User: What chemical problem does this site on the gamma-soluble NSF attachment protein from Chloroflexota pose for a minibinder?

Expert: Its mostly helical surface mixes nonpolar side chains with amides and charges of both signs. A binder has to cover the greasy parts without burying polar groups unpartnered. All structures and binding effects here are computed, not measured.

User: The target is MDDWKKLHVEGIQHYRAKRYAVAVQSFEAACRAAEQAGERHHLAEVLNDLGVAWRELGEWDAAQRALEAAYTLFGELQDTRGQAQALGNLASVHEGRGDYAAAAEAYRESAQMFEALGESELAMYTRQALSRLHLEHKQWLTAIAAYEEGIEAMPDRSLKKKVLQQLMQLPGRWLLGGR

The starting binder, two helices and a short tail, is SKVEESNLALQIAKIIHSILDIIKRIAFKKLSSKSPKERKIALKTIEIVIKIQKKIFKALKEMDRENLKFN

Predicted starting complex, target first:
Amino acid sequence: MDDWKKLHVEGIQHYRAKRYAVAVQSFEAACRAAEQAGERHHLAEVLNDLGVAWRELGEWDAAQRALEAAYTLFGELQDTRGQAQALGNLASVHEGRGDYAAAAEAYRESAQMFEALGESELAMYTRQALSRLHLEHKQWLTAIAAYEEGIEAMPDRSLKKKVLQQLMQLPGRWLLGGR
Amino acid sequence: SKVEESNLALQIAKIIHSILDIIKRIAFKKLSSKSPKERKIALKTIEIVIKIQKKIFKALKEMDRENLKFN
Repeated sequence: MDDWKKLHVEGIQHYRAKRYAVAVQSFEAACRAAEQAGERHHLAEVLNDLGVAWRELGEWDAAQRALEAAYTLFGELQDTRGQAQALGNLASVHEGRGDYAAAAEAYRESAQMFEALGESELAMYTRQALSRLHLEHKQWLTAIAAYEEGIEAMPDRSLKKKVLQQLMQLPGRWLLGGR
Repeated sequence: SKVEESNLALQIAKIIHSILDIIKRIAFKKLSSKSPKERKIALKTIEIVIKIQKKIFKALKEMDRENLKFN
């Protein structure tokens, strides 16, 4: 078994065991080995998995860099399916960091790429994720609108504070593009 | 199929969220009640609805990630 294949498999095993930091180490070593061997398609695959592992650690910048590198490399190799997969994973990174607009755009583009490829199941999964993302954001916007409409009528500051505390826990709150 | 199950879960979640939104809207209106008892019940209702919505979205997000993770 080639060194990069063994390291890639080890990274996946660590990932499945939820040892994400160790998985990153294995994937990084797999990337170096694949690059040295000139195995560009395998490098793209490992970069995608590396980005997913960084996402699980909440390391958004590292995840984005790895997935963007995978996306670019898959594109150079004319692997549109790999590109769509990397873009869908990048969407989930944008979602994790609270960038609703970037997440929605990336999910939409990934789904369109899967549809063009005839990858019906992957396209449907991706559009389901996009639909869920929109539903979460709509729930947040609706709750904020109701709070803003009711704040003048609430009887005291303590109640206003408790309500705001609960709203801050709603899914779909965005740090970058949404308010 | 997995795709059909995933779609059904999303459609059920949409229905549940529609119902929860109605309950939440009613509870928000009752936060302006002059009755301290009604305000307390309204706040508790909002807390419960938000907790349920968080659990549903967490489950859907985990499903999405599992379905799309590797190629």

Each variant is compared with the reference, the best binder so far. Binder N7 grazes target Q128, while D64 lies against target A129 and forms a salt bridge with R132. Does it bind better with N7Q and D64N?

Expert: Yes, the prediction is better, and this becomes the reference. Q7 hydrogen-bonds to target Q128, probably thanks to its longer reach. N64 keeps A129 and trades the salt bridge for a hydrogen bond. Either substitution could be responsible.

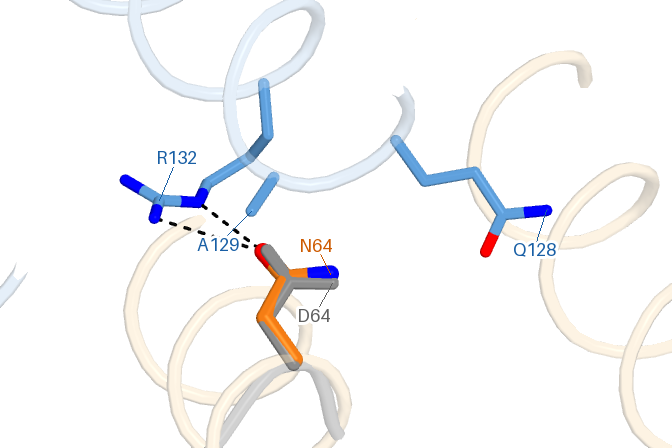
D64N beside target Q128, A129 and R132, with the old side chain gray, the new one orange and target residues blue. Each close-up shows one of several predicted models, with close polar atoms joined by dashes; a bond that most other predictions lack is treated as absent in the text.

User: In helix 2, I50 rests on target Q166 and L170, Q53 hydrogen-bonds to Q139, and K61 pairs with E95 and E136. Tail residue N71 brushes target Q85. Is a variant with I50G, Q53E, K61E and N71D tighter or looser?

Expert: Much looser in the prediction, with no reliable pose. Glycine removes a nonpolar side chain and can weaken a helix, while E61 would face two target carboxylates.

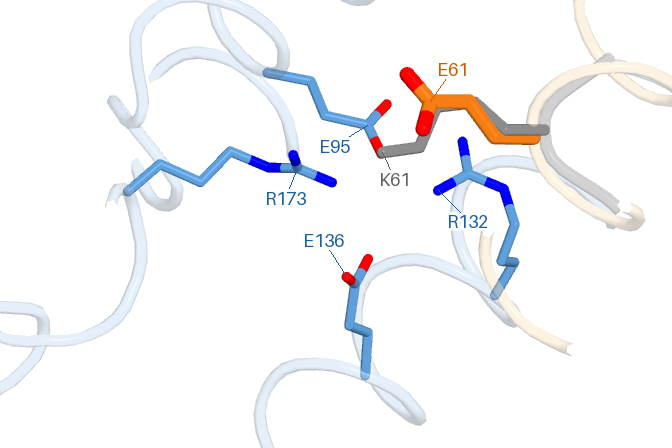
K61E with target E95, R132 and E136.

User: K14 hydrogen-bonds to target S131, F28 lies on A146, Y147, V163 and L167, I46 grazes Q166, and R65 pairs with E56. Is binding diminished by K14A, F28Y, I46V and R65K?

Expert: Yes, predicted binding is diminished. K65 keeps its salt bridge, but A14 loses the hydrogen bond, V46 loses contact, and Y28 retains only target A146. A hydroxyl may sit poorly in that nonpolar patch.

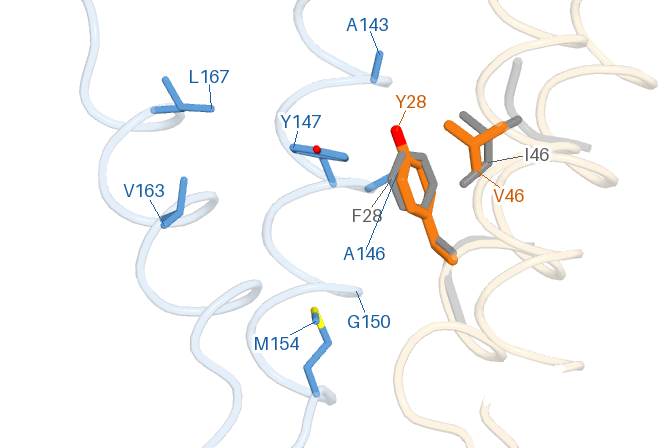
F28Y and I46V, with target A146, Y147, V163 and L167.

User: At the end of helix 2, N64 bonds to target R132, R65 pairs with E56, and N67 touches Y125. Tail residue K69 skims target Q85 and N89. Is binding better after N64R, R65Y, N67L and K69T, or not?

Expert: Not. It is predicted to be far worse, and no convincing complex forms. R64 would bring positive charge beside target R132, and Y65 gives up a salt bridge, so electrostatics may contribute.

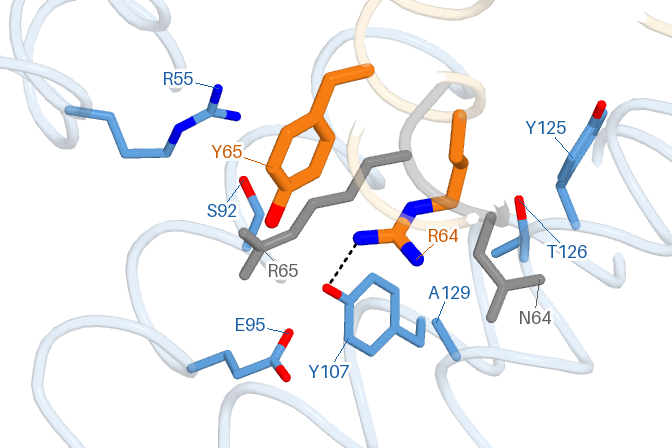
N64R and R65Y near target R55, Y125 and A129.

User: S6 and Q7 both hydrogen-bond to target Q128. Is a variant with S6F and Q7N, plus N64I and K69F at the sites just described, stronger or weaker?

Expert: Far weaker, as modelled. F69 settles against target Q85, G88, N89 and T126, but positions 6 and 7 lose their bonds to Q128, and I64 loses its bond to R132. The extra packing apparently cannot replace those polar pairings.

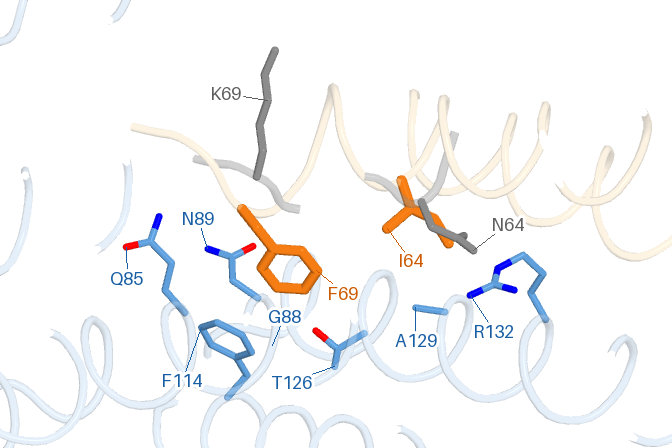
K69F and N64I with target Q85, N89, A129 and R132.

User: V3 sits on target E121, M124 and Y125, R25 pairs with E149, E47 touches Q166, and Q53 bonds to Q139. Do V3F, R25A, E47I and Q53N improve binding?

Expert: No, it is predicted to be worse. F3 trades target E121 for packing on Q128, and I47 still touches Q166. A25 loses the salt bridge and N53 moves from Q139 to L170, two plausible costs.

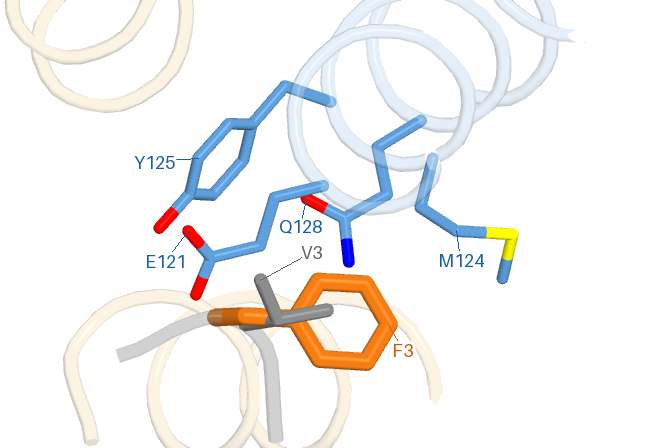
V3F against target E121, M124, Y125 and Q128.

User: H17 touches target Q139, S32 touches A153, K54 hydrogen-bonds to Q169, and N67 meets Y125. Tighter or looser with H17T, S32V, K54F and N67F?

Expert: Looser, by prediction. T17 and F67 keep their partners, while V32 shifts to target M154 and F54 to P171. Losing the Q169 bond may matter, as may the loss of binder K14's bond to target S131.

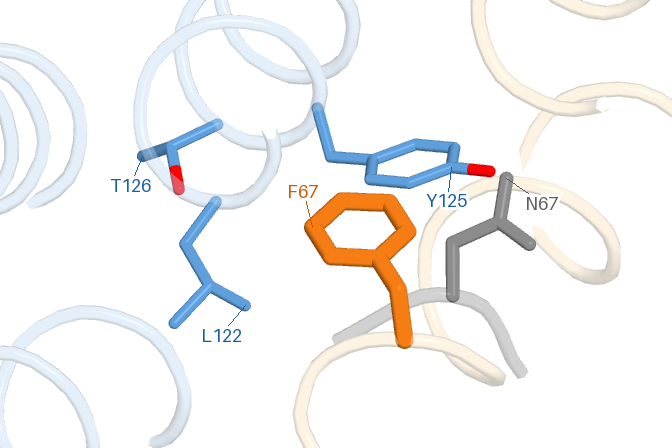
N67F beside target L122, Y125 and T126.

User: R25 forms a salt bridge with target E149, and K61 with E95 and E136. Do R25Y and K61E diminish binding?

Expert: Yes, greatly in the model, which finds no dependable pose. Both remove a cation from acidic partners. Both variants carrying K61E lose the pose, which suggests charge repulsion, though neither isolates it.

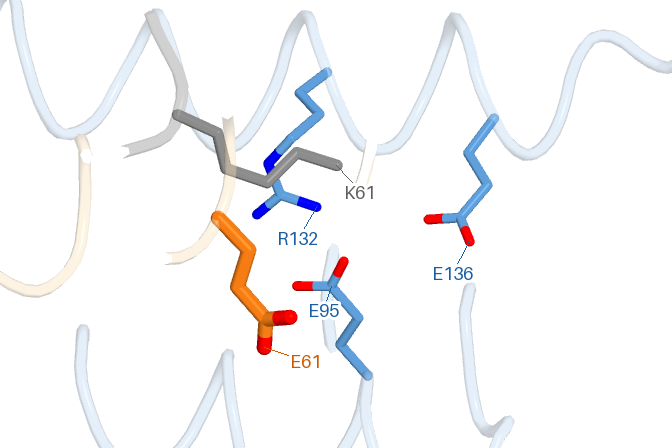
K61E amid target E95, R132 and E136.

User: K24 barely reaches target Q139, A143 and L170, while F57 covers R132, L135, E136, Q139 and P171. In the tail, K69 has glancing contacts and F70 touches target N48, D49 and Q85. Is binding better after K24F, F57I, K69R and F70Y?

Expert: Better, yes, in the prediction, and all four are carried forward. F24 packs against target A143, A146 and L167, and I57 keeps most of the old ring's partners. R69 lies near the like-charged target R16, and Y70 only brushes Q85. Covering a nonpolar patch with F24 is the likeliest gain, though it isn't tested alone.

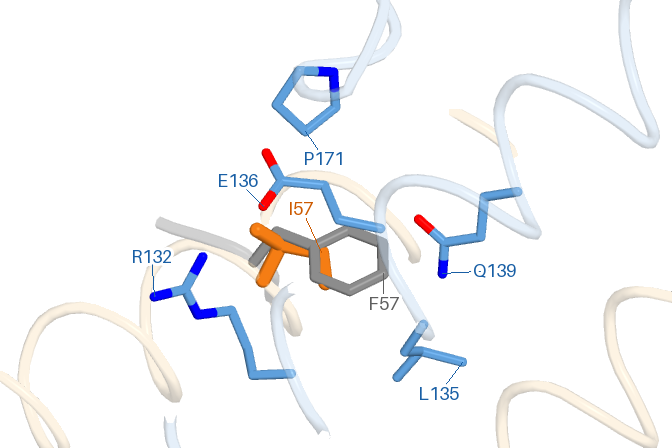
F57I with target R132, L135, E136, Q139 and P171.

User: V3 and N67 both touch target Y125, L31 rests on L159 and V163, and K61 pairs with E136. Stronger or weaker with V3I, L31Y, K61R and N67T?

Expert: Predicted to be much weaker, without a credible pose. Most of these substitutions are chemically mild, and the contacts don't explain the size of the drop.

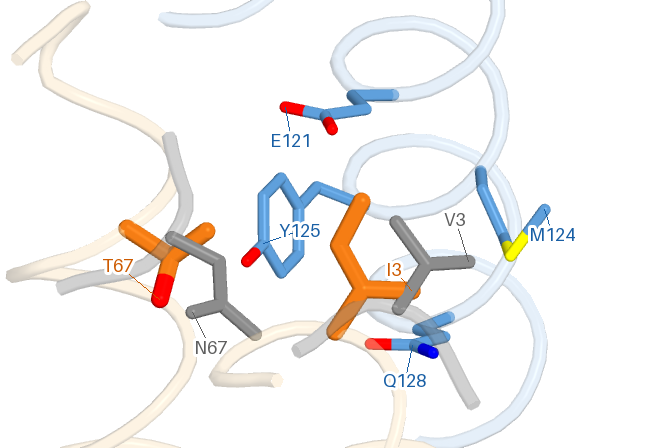
V3I and N67T near target M124, Y125 and Q128.

User: V3 packs against target E121, M124 and Y125, F28 against A146, Y147, M154 and V163, L43 against K162 and V163, and I57 against R132, L135, E136 and P171. Does it bind better with V3S, F28I, L43D and I57T?

Expert: No, far worse, as computed. D43 gains a salt bridge with target K162 but loses V163. I28 loses M154 and V163, T57 loses R132 and L135, and S3 loses E121. One ion pair probably cannot repay so much lost packing.

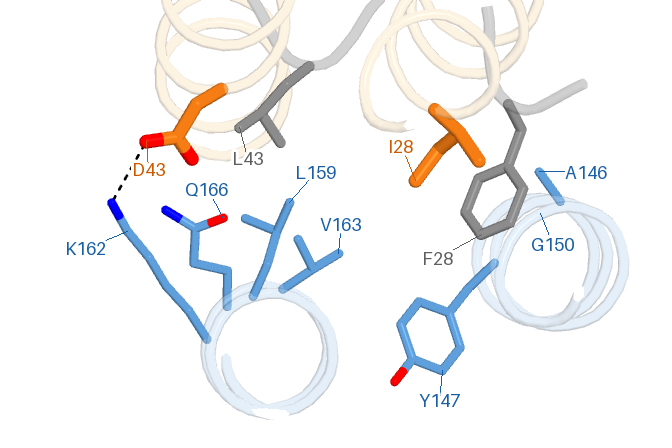
F28I and L43D with target A146, Y147, K162 and V163.

User: S6 hydrogen-bonds to target Q128, and I57 sits by L135 and P171. Tighter or looser with S6Q and I57M?

Expert: The prediction is looser. M57 keeps the same partners, while Q6 loses the bond and leans on target Y125. Serine may be the right length here, though methionine's flexibility could also cost something.

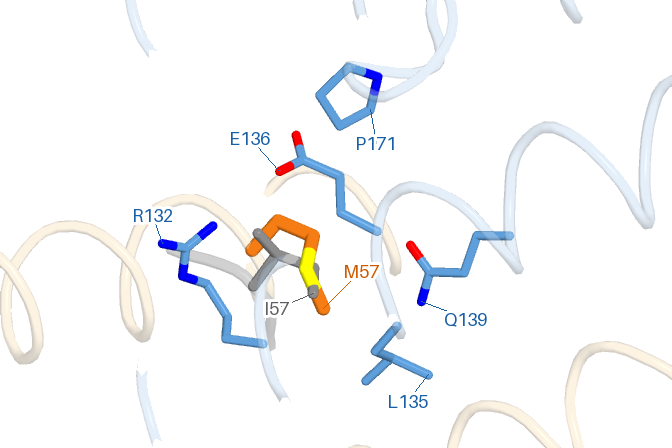
I57M among target R132, L135, E136 and P171.

User: D21 grazes target T142 and N71 grazes R81 and Q85, while F28 and L31 share the patch around V163. Is binding diminished with D21S, F28M, L31Y and N71G?

Expert: Yes, the model has it diminished. S21 and G71 make no lasting contact, and target M154 passes from position 28 to Y31. Binder S32 loses target A153 and L43 loses V163, so the patch may fit less snugly. The pose survives, so L31Y does not always abolish it.

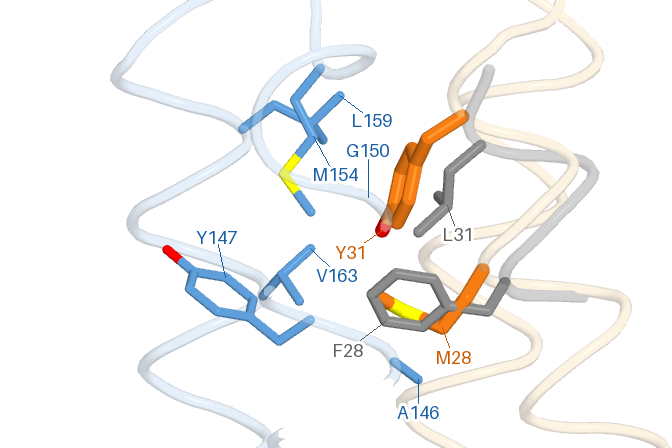
F28M and L31Y with target Y147, M154, L159 and V163.

User: K2 skims target Y125, and I50 lies against Q166, L167, Q169 and L170. Is binding better after K2Y and I50Q, or not?

Expert: Not. It is expected to be far worse. Y2 still only skims Y125, while Q50 hydrogen-bonds to target Q166 but leaves both leucines. That points toward the lost nonpolar contact at position 50.

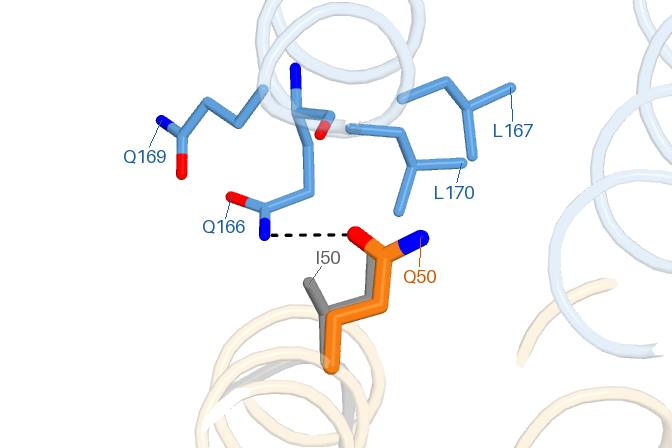
I50Q beside target Q166, L167, Q169 and L170.

User: V3 sits on target E121, M124 and Y125, and H17 touches L135 and bonds to Q139. Binder L8 and I48 have no lasting target contact. Stronger or weaker with V3L, L8R, H17S and I48K?

Expert: Stronger in the prediction, making this the reference. L3 keeps the same partners, S17 keeps the Q139 bond, and R8 and K48 stay off the target. The contacts barely explain the gain. Leucine suits a helix better than valine, and charges may suit positions 8 and 48 if they face solvent.

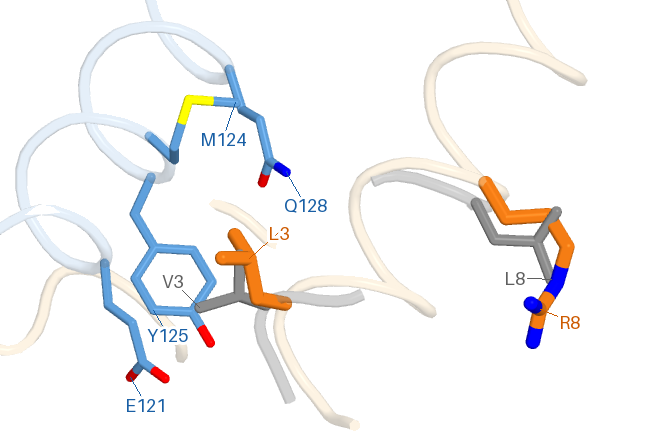
V3L and L8R, with target E121, M124, Y125 and Q128.

User: L10 touches target Q128 and S131, F28 spans the patch from A146 to L167, E47 touches Q166, and L68 lies on Y125 and T126. Does it bind better with L10I, F28E, E47R and L68I?

Expert: No, the prediction is far worse, with no trustworthy pose. E28 is the main suspect, since burying a carboxylate among nonpolar side chains is costly.

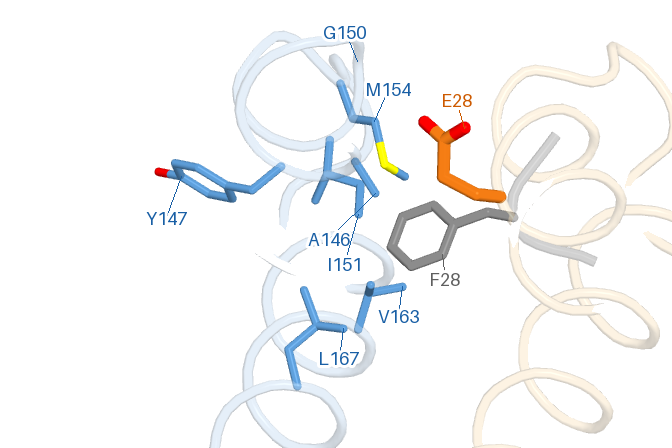
F28E with target A146, Y147, M154, V163 and L167.

User: D21 grazes target T142, F24 covers A143, A146 and L167, I50 meets L167 and L170, and I57 meets L135 and P171. Tighter or looser with D21E, F24N, I50P and I57K?

Expert: Much looser as modelled, and no pose is convincing. Three nonpolar anchors change at once, and proline probably disrupts helix 2.

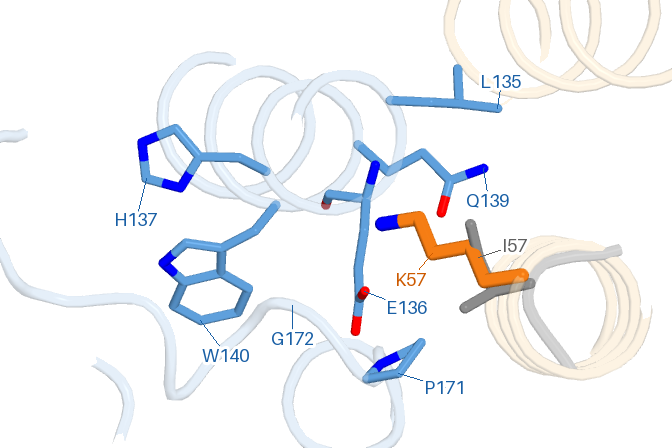
I57K laid onto the reference's pose, near target L135, E136, Q139 and P171.

User: L3 and L68 both lie on target Y125, L31 on M154, L159 and V163, and I50 on Q166, L167 and L170. Do L3F, L31R, I50K and L68H diminish binding?

Expert: Yes, predicted binding falls sharply, and the placement is unreliable. R31 and K50 would both push charges into nonpolar surroundings, a likely cause.

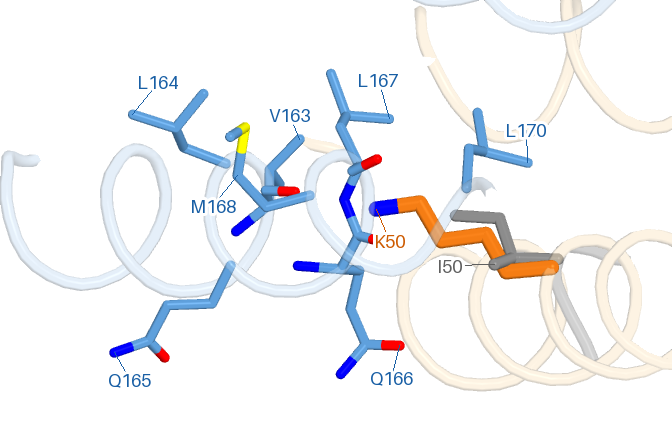
I50K laid onto the reference's pose, near target V163, Q166, L167 and L170.

User: Which design is best overall?

Expert: The reference carrying V3L, N7Q, L8R, H17S, K24F, I48K, F57I, D64N, K69R and F70Y. It is predicted to bind far better than the start, with a confidently modelled interface.

Its sequence is SKLEESQRALQIAKIISSILDIIFRIAFKKLSSKSPKERKIALKTIEKVIKIQKKIIKALKEMNRENLRYN

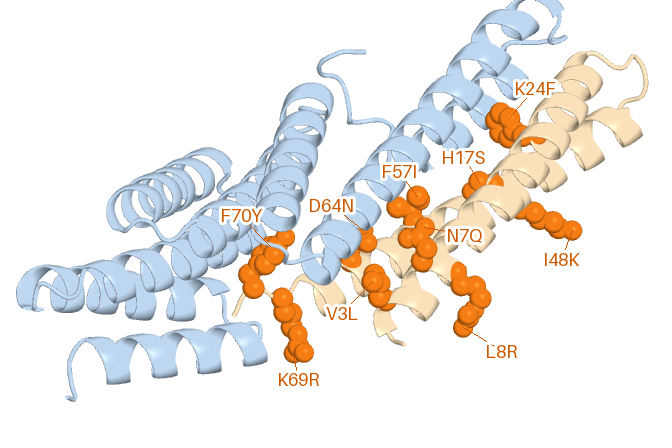
The whole final complex, with the target pale blue, the binder pale orange and side chains that differ from the start as orange spheres.

User: What does this target want from a binder?

Expert: The predictions favor a nonpolar core: binder F24, F28, L31, L43 and I50 over target A143, A146, Y147, M154, V163, L167 and L170. Binder I57 covers target L135 and P171, while L3 and L68 pack against target Y125.

Around that core, they favor matched polar groups: binder S6 and Q7 for target Q128, K14 for S131, S17 for Q139, N64 for R132, and the cations K61 and R65 for E136 and E56.

They disfavor charged or polar residues in the core, glycine or proline at binder position 50, an acid at 61, and trading hydrogen bonds for bulk. Since substitutions always come in groups, each single-position preference remains an inference.